# Reading the interface between a minibinder and a DUF2007 protein

The target is a DUF2007 domain-containing protein from Erysipelotrichales, possibly just one domain of it: MDMIAIWNRKEIMVTDNMERLAKARYALQGAGIQYSLITKNLSAVNRSAPPIAQGSHHNDAMYYLYVHKKDEDMALHVIQEAIRSF

The starting binder has 68 residues: SRLREILDEMRAAFDDDPDRVAALFQEMARILRERLSEAEYGMFQMYAFYLMPDEWFRYLDELVRRAN

Folding the sequences together gives this model.
């Protein structure tokens, strides 16, 4: 199993849409393509904000989906088919 | 220093020669294993998988400064 490290990975999707991410991950799994996911939290959810403000911004995260560079072309192909840009 | 030379070469190779970056990372790891605490070495090994490139090089630059 080739580890997906910072020097050998390719960014194939950046999204805040969990449905789009789930479809992409499912397509990669179906094709047997290993992937890595990095989550960056974009909100300050724990600054003692009121529950309403916390509810407005909690789980505001950006998802970065990576594959090994050797798999980039196939990964993009299967994701495009799975998501369809109609 | 050798660590600084390795880091500079990793920056130069990063976009175009990932096999060279991997080799340089292993050489840096061999040196840092002798200079870092166990906890610091574990973080060094882990961050190659979980950082963005600008974060990673910023971290390595600070690490090389402290380890010299």
């Amino acid at each position: 199993m080739d580890m997906i490290a910072i020097w050998n990975r390719k960014e194939i999707m950046v999204t805040d849409n969990m449905e789009r991410l789930a479809k992409a991950r499912y397509a990669l799994q179906g094709a047997g393509i290993q992937y890595s996911l990095i989550t960056k939290n974009l909100s300050a959810v724990n600054r003692s904000a009121p529950p309403i403000a916390q509810g407005s911004h909690h789980n505001d995260a950006m998802y970065y989906l990576y594959v090994h560079k050797k798999d980039e072309d196939m990964a993009l192909h299967v994701i495009q088919e799975a998501i369809r840009s109609f | 220093s050798r660590l600084r030379e390795i880091l500079d070469e990793m920056r130069a190779a990063f976009d175009d020669d990932p096999d060279r970056v991997a080799a340089l990372f292993q050489e840096m790891a061999r040196i840092l294993r002798e200079r870092l605490s166990e906890a610091e070495y574990g973080m060094f090994q882990m961050y190659a998988f979980y950082l963005m490139p600008d974060e990673w090089f910023r971290y390595l630059d600070e690490l090389v400064r402290r380890a010299n």

The site combines a target loop, including A5, I6 and W7, with neighbouring strands. Binder residues F14, P18, V21, A22, F25, A48 and W56 gather around the large indole ring of target W7. Along the strands, binder L51, M52 and E55 meet a more polar surface that includes target R9, K40 and Y64.

All structures and binding outcomes here are computed rather than measured. Each step edits the best design so far, called the parent, and every edit refers to a binder position.

## The strand surface and the W7 pocket

Step 1. Is there any binding benefit from Y41->F together with M52->S?

Prediction: None, the pair is a liability. In the parent, Y41 in helix 3 has no steady contact with the target, while loop residue M52 lies against target K40 and Y64. The variant cannot be placed reliably on the target. Losing the methionine's packing is a plausible cause, though this step cannot separate the edits. Neither is kept.

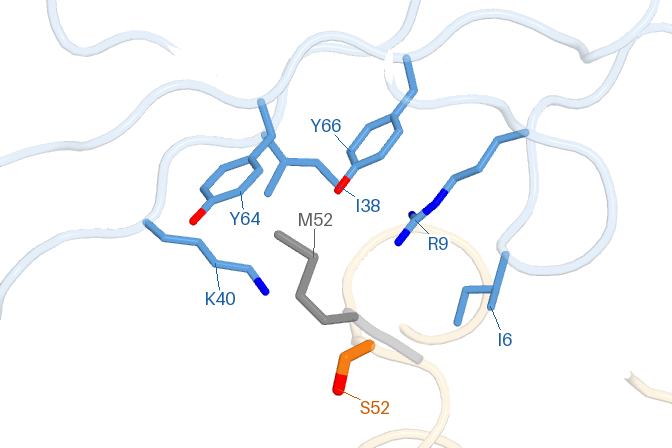
M52->S near target K40 and Y64, with the old side chain in gray, the new one in orange and target residues in blue. Dashes in these pictures mark polar contacts in a single prediction; a bond that most other predictions lack is treated as absent in the text.

Step 2. Does the A22->G variant hold onto the target as well as the parent?

Prediction: Yes, about as well. The methyl group of A22, in helix 2, rests against target W7, whereas glycine only grazes the ring. That small contact appears to contribute little. With nothing gained, the parent stays.

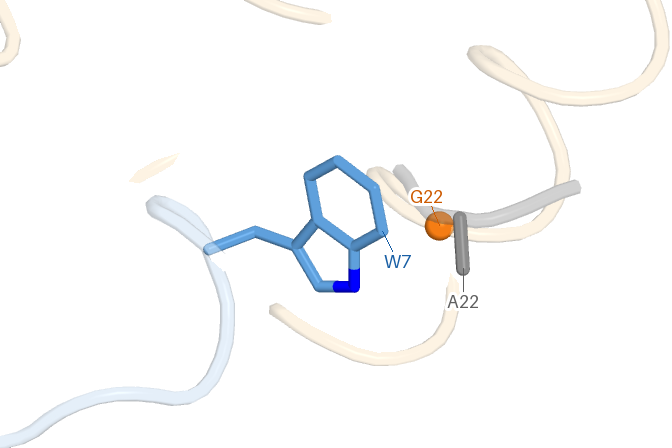
A22->G beside target W7.

Step 3. What is the binding consequence of F25->N with E55->M?

Prediction: Reduced binding. The parent's F25 packs against target W7, and its E55 forms a salt bridge with target K40. The edits remove both an aromatic face and a negative charge, and the modelled complex becomes uncertain. Either loss could matter, and both edits are dropped.

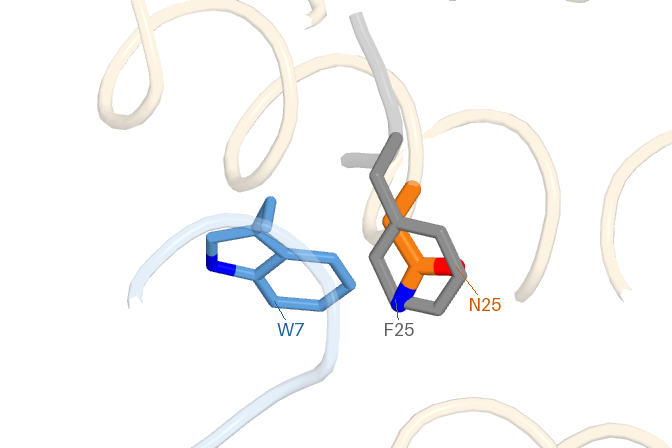
F25->N beside target W7.

Step 4. What is the binding outcome of F49->V?

Prediction: No meaningful shift. F49, in helix 3, spreads across target M3, I4 and A5. The smaller valine keeps only M3 of these, but its backbone makes a hydrogen bond to target R9. The new bond may offset the lost packing. The parent is unchanged.

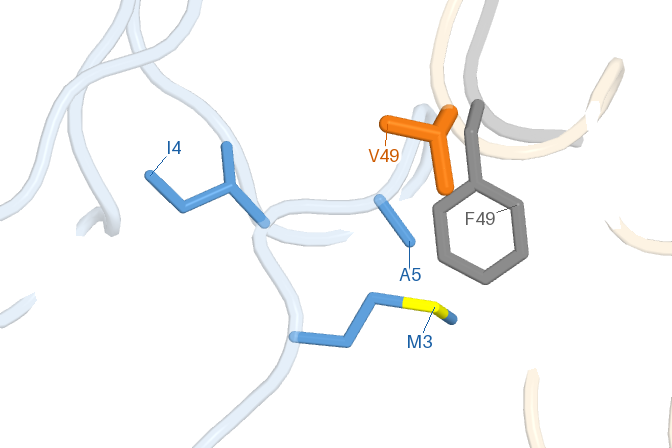
F49->V near target M3, I4 and A5.

Step 5. Does the F25->Y variant gain or lose affinity?

Prediction: Neither, its computed affinity is about the same. Tyrosine lies against target W7 as phenylalanine does, suggesting that the ring supplies the contact and the added hydroxyl is tolerated. The parent keeps F25.

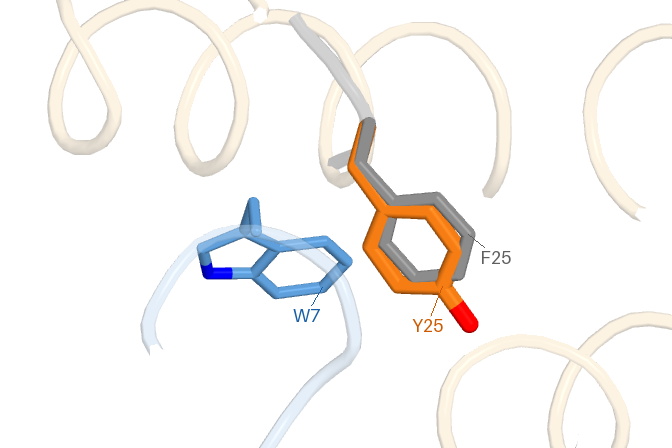
F25->Y beside target W7.

Step 6. Does A22->Y bring any binding benefit?

Prediction: No benefit, no harm. A bulky ring replaces the alanine touching target W7, but the variant's position is too uncertain to show where that ring goes. The contacts do not explain this neutral result, and the edit is not adopted.

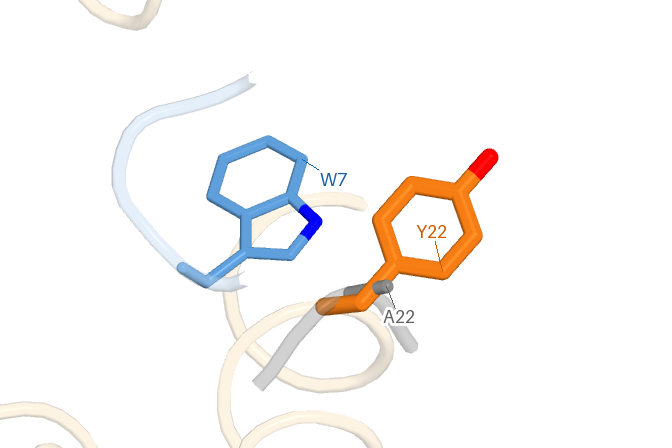
A22->Y beside target W7.

Step 7. With M52->S alone, does the binder hold on as well as before?

Prediction: No, it holds on less well. Methionine's long, flexible side chain packs against target K40 and Y64, while the serine variant has no dependable placement. Serine is probably too short to cover that surface. This edit is harmful without Y41->F, so it could account for step 1. The parent keeps M52.

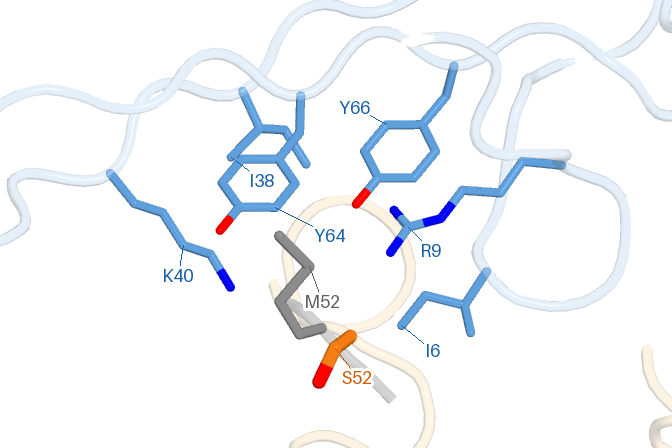
M52->S near target I38, K40, Y64 and Y66.

## Helix 3 and the residues around the target loop

Step 8. How would you summarise the effect of A48->G on binding?

Prediction: Essentially unaltered binding. Binder A48 packs against target W7 and shares a backbone-to-backbone hydrogen bond with target I6. Glycine only brushes target I6 and R9. The contacts do not reveal why this costs so little, and the parent stays.

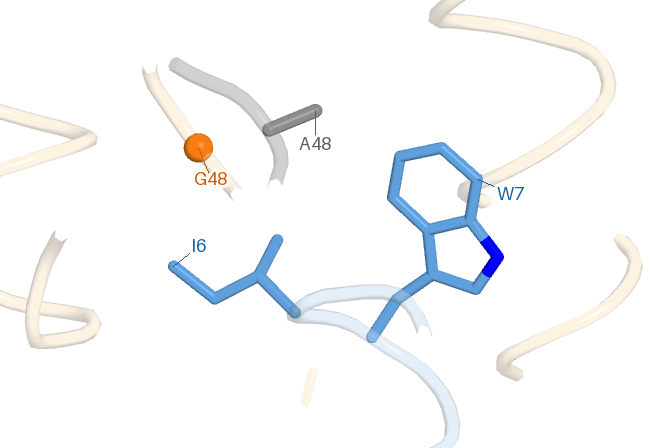
A48->G near target I6 and W7.

Step 9. What is the binding outcome of combining F14->Y, F49->Y, Y50->F and E55->Q?

Prediction: A reduction. In the parent, F14 packs against target I6 and W7, F49 covers target M3 through A5, Y50 grazes target I38, and E55 pairs with target K40. Each edit looks conservative, yet together they add or remove hydroxyls and neutralise a charge, leaving no trustworthy model of the complex. No single edit can be blamed, and none is kept.

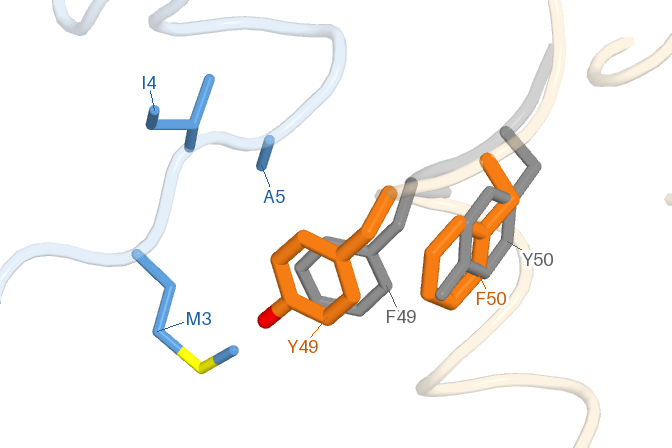
F49->Y and Y50->F with target M3, I4 and A5.

Step 10. Is affinity gained or lost with F14->D, F49->L, Y50->Q and E55->K?

Prediction: The variant loses affinity. The same positions now change more sharply, and their new contacts cannot be assigned. Aspartate may be a poor neighbour for the nonpolar target I6 and W7, while lysine could repel target K40 where glutamate attracts it. These remain inferences about a combined change, which is discarded.

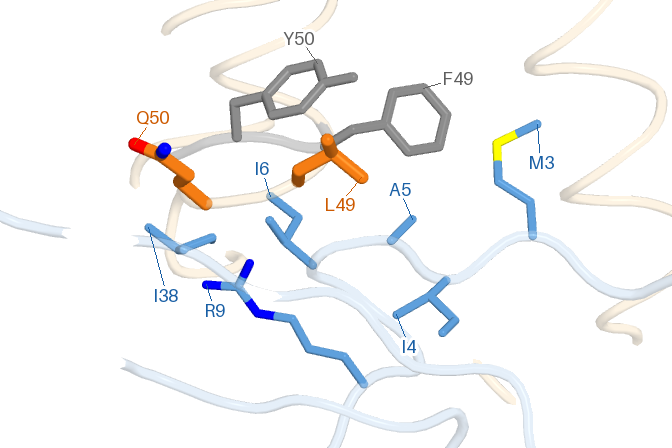
F49->L and Y50->Q with target M3 through I6, R9 and I38.

Step 11. Is there any binding benefit from V21->K with Y50->F?

Prediction: None, the combination hurts. Binder V21 is part of the nonpolar wall around target W7, while Y50 makes only glancing contact with target I38. The variant's binding geometry is unresolved. A charge in that wall may be costly, but Y50->F is not tested alone here. The starting design remains the parent.

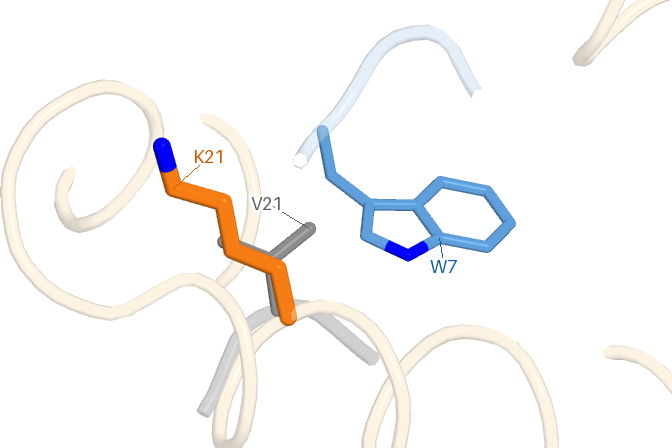
V21->K beside target W7.

Step 12. Does a variant with P18->D and A48->Q hold on as well as the parent?

Prediction: Yes, and far better. P18, in helix 2, packs against target W7. Aspartate keeps that contact, adds target N8 and forms a salt bridge with K69 on a target helix. At binder position 48, alanine's backbone hydrogen bond and W7 contact give way to a glutamine that packs against target A5 and I6 and hydrogen-bonds to the I6 backbone. Binder F49 loses its packing against target A5.

Both new side chains find polar partners around the nonpolar pocket, which may explain the gain, though their shares are unknown. This variant becomes the parent.

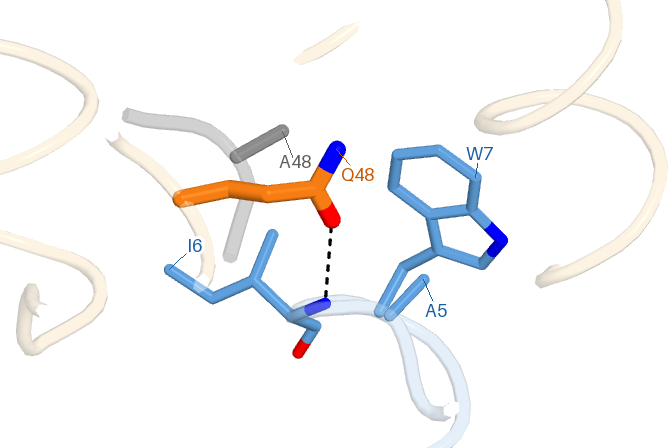
A48->Q near target A5, I6 and W7.

## The loop after helix 3 and the surrounding helices

Step 13. What is the binding consequence of L51->F with M52->K?

Prediction: Reduced binding. Binder position 51 keeps its hydrogen bond to target R9, as it can when the bond comes from the backbone. Lysine at 52 retains methionine's contact with target Y64 but loses target K40, perhaps because the like charges repel. A new backbone hydrogen bond from binder Y50 to target K40 apparently does not make up for the paired edits. Neither is carried forward.

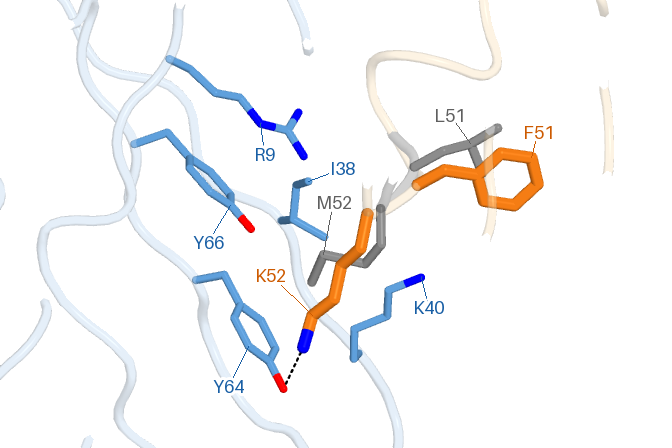
M52->K and L51->F near target R9, K40 and Y64.

Step 14. What is the binding outcome of D18->Q with F25->G?

Prediction: A large reduction. The parent's D18 touches target W7 and N8 and pairs with target K69, while F25 lies against W7. Neutral glutamine cannot form that salt bridge, and glycine removes the ring and may loosen helix 2. No reliable arrangement emerges, and the damage cannot be divided between the edits. The parent stays.

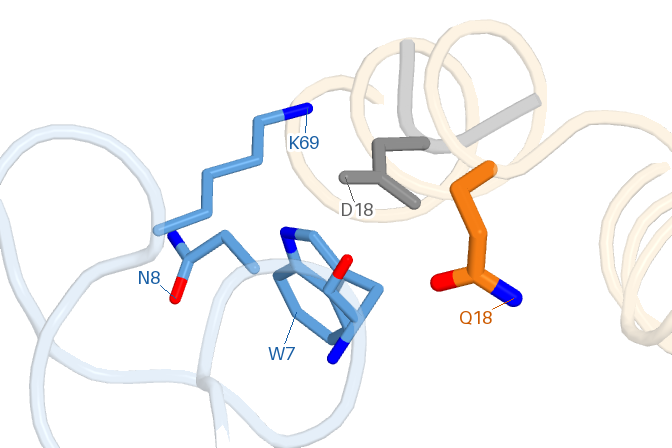
D18->Q near target W7, N8 and K69.

Step 15. Does the E62->R variant gain or lose affinity?

Prediction: Neither, expected affinity is about unchanged. This helix 4 position makes no lasting target contact with either charge, which probably explains the tolerance. Binder Q48 loses its packing against target A5 without evident cost. The parent keeps E62.

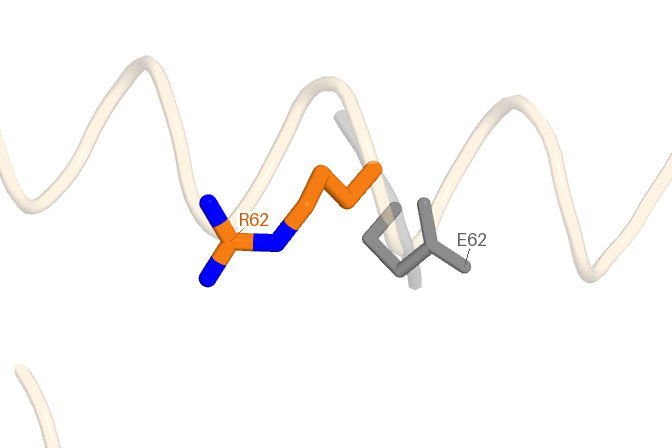
E62->R, with no target residue close enough to be drawn.

Step 16. Is there any binding benefit from combining F25->Y, F49->V, M52->Y and E62->R?

Prediction: Yes, a benefit. Y25 preserves the ring contact with target W7, and R62 still has no steady partner on the target. Where the parent's F49 only skims target M3, I4 and I38, V49 packs against I38 and makes a backbone hydrogen bond to target R9. Y52 gives up methionine's contacts with target K40 and Y64 to pack against and hydrogen-bond with target E11, whose carboxylate suits a tyrosine hydroxyl.

Nearby, binder Y50 now packs against target I38 and K40 and bonds to K40 through its backbone, while binder E55 loses its salt bridge. It is tempting to credit M52->Y, since the other edits are each neutral alone. However, it is not isolated, and two of those comparisons use an earlier parent. All four edits enter the new parent.

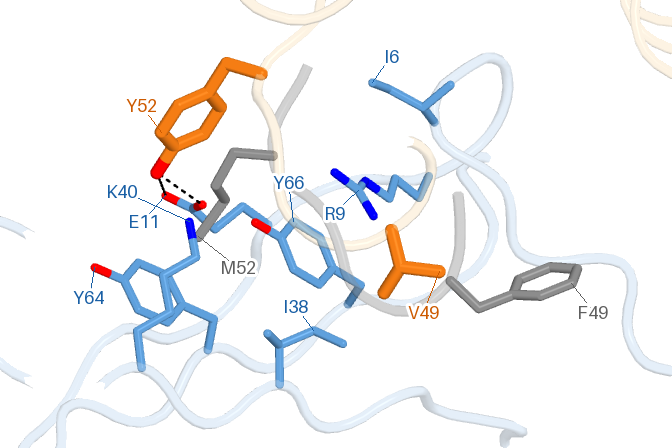
M52->Y and F49->V near target R9, E11, I38, K40 and Y64.

Step 17. Does the binder hold on as well with V21->I, Y25->V, Q48->M and L51->I?

Prediction: No, it holds on far less well. In the parent, V21 and Y25 flank target W7, Q48 packs along target A5 through W7 and bonds to the I6 backbone, and the L51 backbone bonds to target R9. The variant cannot be positioned with confidence. Valine lacks the ring and methionine lacks the hydrogen-bonding amide, so both are suspects, but any of the four could contribute. All are dropped.

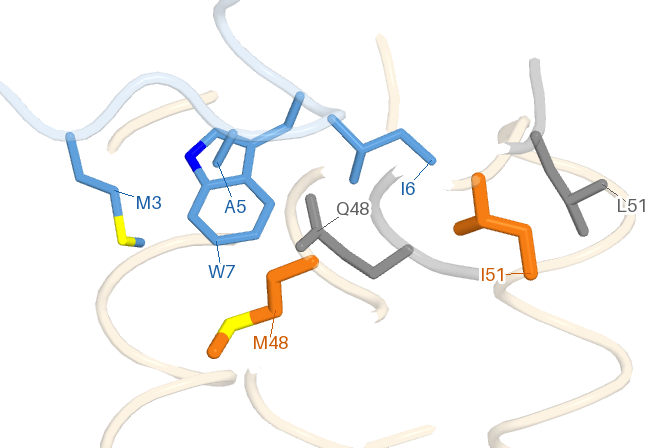
Q48->M and L51->I near target M3, A5, I6 and W7.

Step 18. How would you summarise the effect of Y47->A on binding?

Prediction: Enhanced binding. Neither residue at this helix 3 position touches the target steadily, and neighbouring Q48 loses its packing against target W7, so the contacts do not explain the gain. Alanine's preference for helices might help the segment hold its shape. The edit is kept.

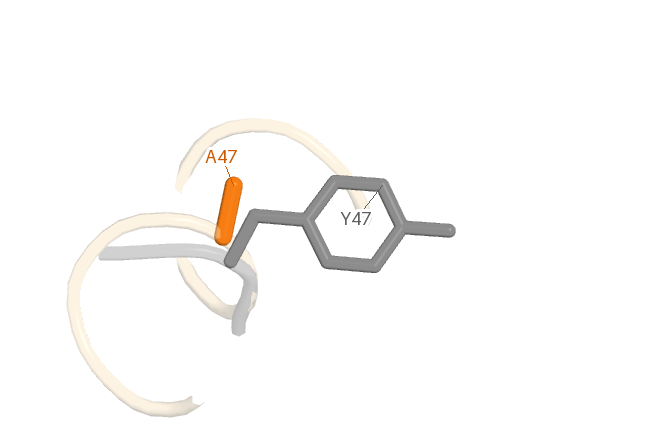
Y47->A, with no target residue close enough to be drawn.

## The whole interface

The best design comes from step 18 and carries P18->D, F25->Y, Y47->A, A48->Q, F49->V, M52->Y and E62->R. It is predicted to bind far better than the starting design, with a confidently modelled interface.

Its sequence is: SRLREILDEMRAAFDDDDDRVAALYQEMARILRERLSEAEYGMFQMAQVYLYPDEWFRYLDRLVRRAN

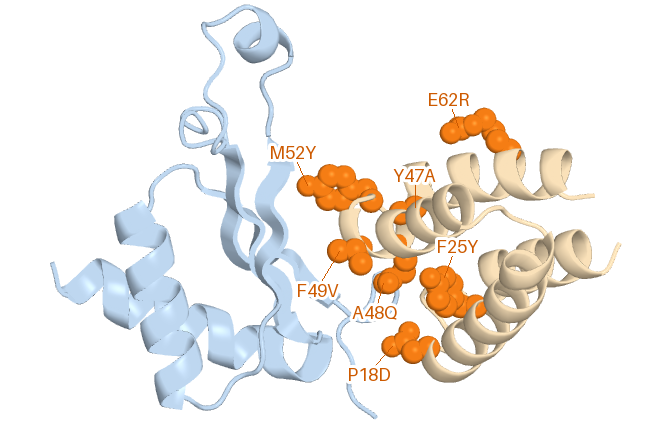
The final complex, with the target in pale blue, the binder in pale orange and side chains that differ from the start as orange spheres.

The predictions favor a largely nonpolar pocket for target I6 and W7, built from binder F14, V21, A22, P53, W56 and an aromatic ring at 25, either phenylalanine or tyrosine. At its rim they favor a pair introduced together: aspartate at 18 facing target K69, and glutamine at 48 bonding to the target I6 backbone.

Along the strands, the favored design uses the backbone of binder residues 49 to 51 to hydrogen-bond with target R9 and K40, while V49 and Y50 cover target I38. Position 52 appears to need a large, uncharged side chain, such as methionine against target K40 and Y64 or tyrosine reaching target E11. Alanine is preferred to tyrosine at 47, and positions 22 and 62 tolerate the changes tried.

The predictions argue most directly against serine at 52. With less certainty, because the evidence comes from combined edits, they also discourage removing the ring at 25, placing a charge at 14 or 21, giving up the polar contacts at 18 and 48, and putting lysine at 52 or 55 beside target K40.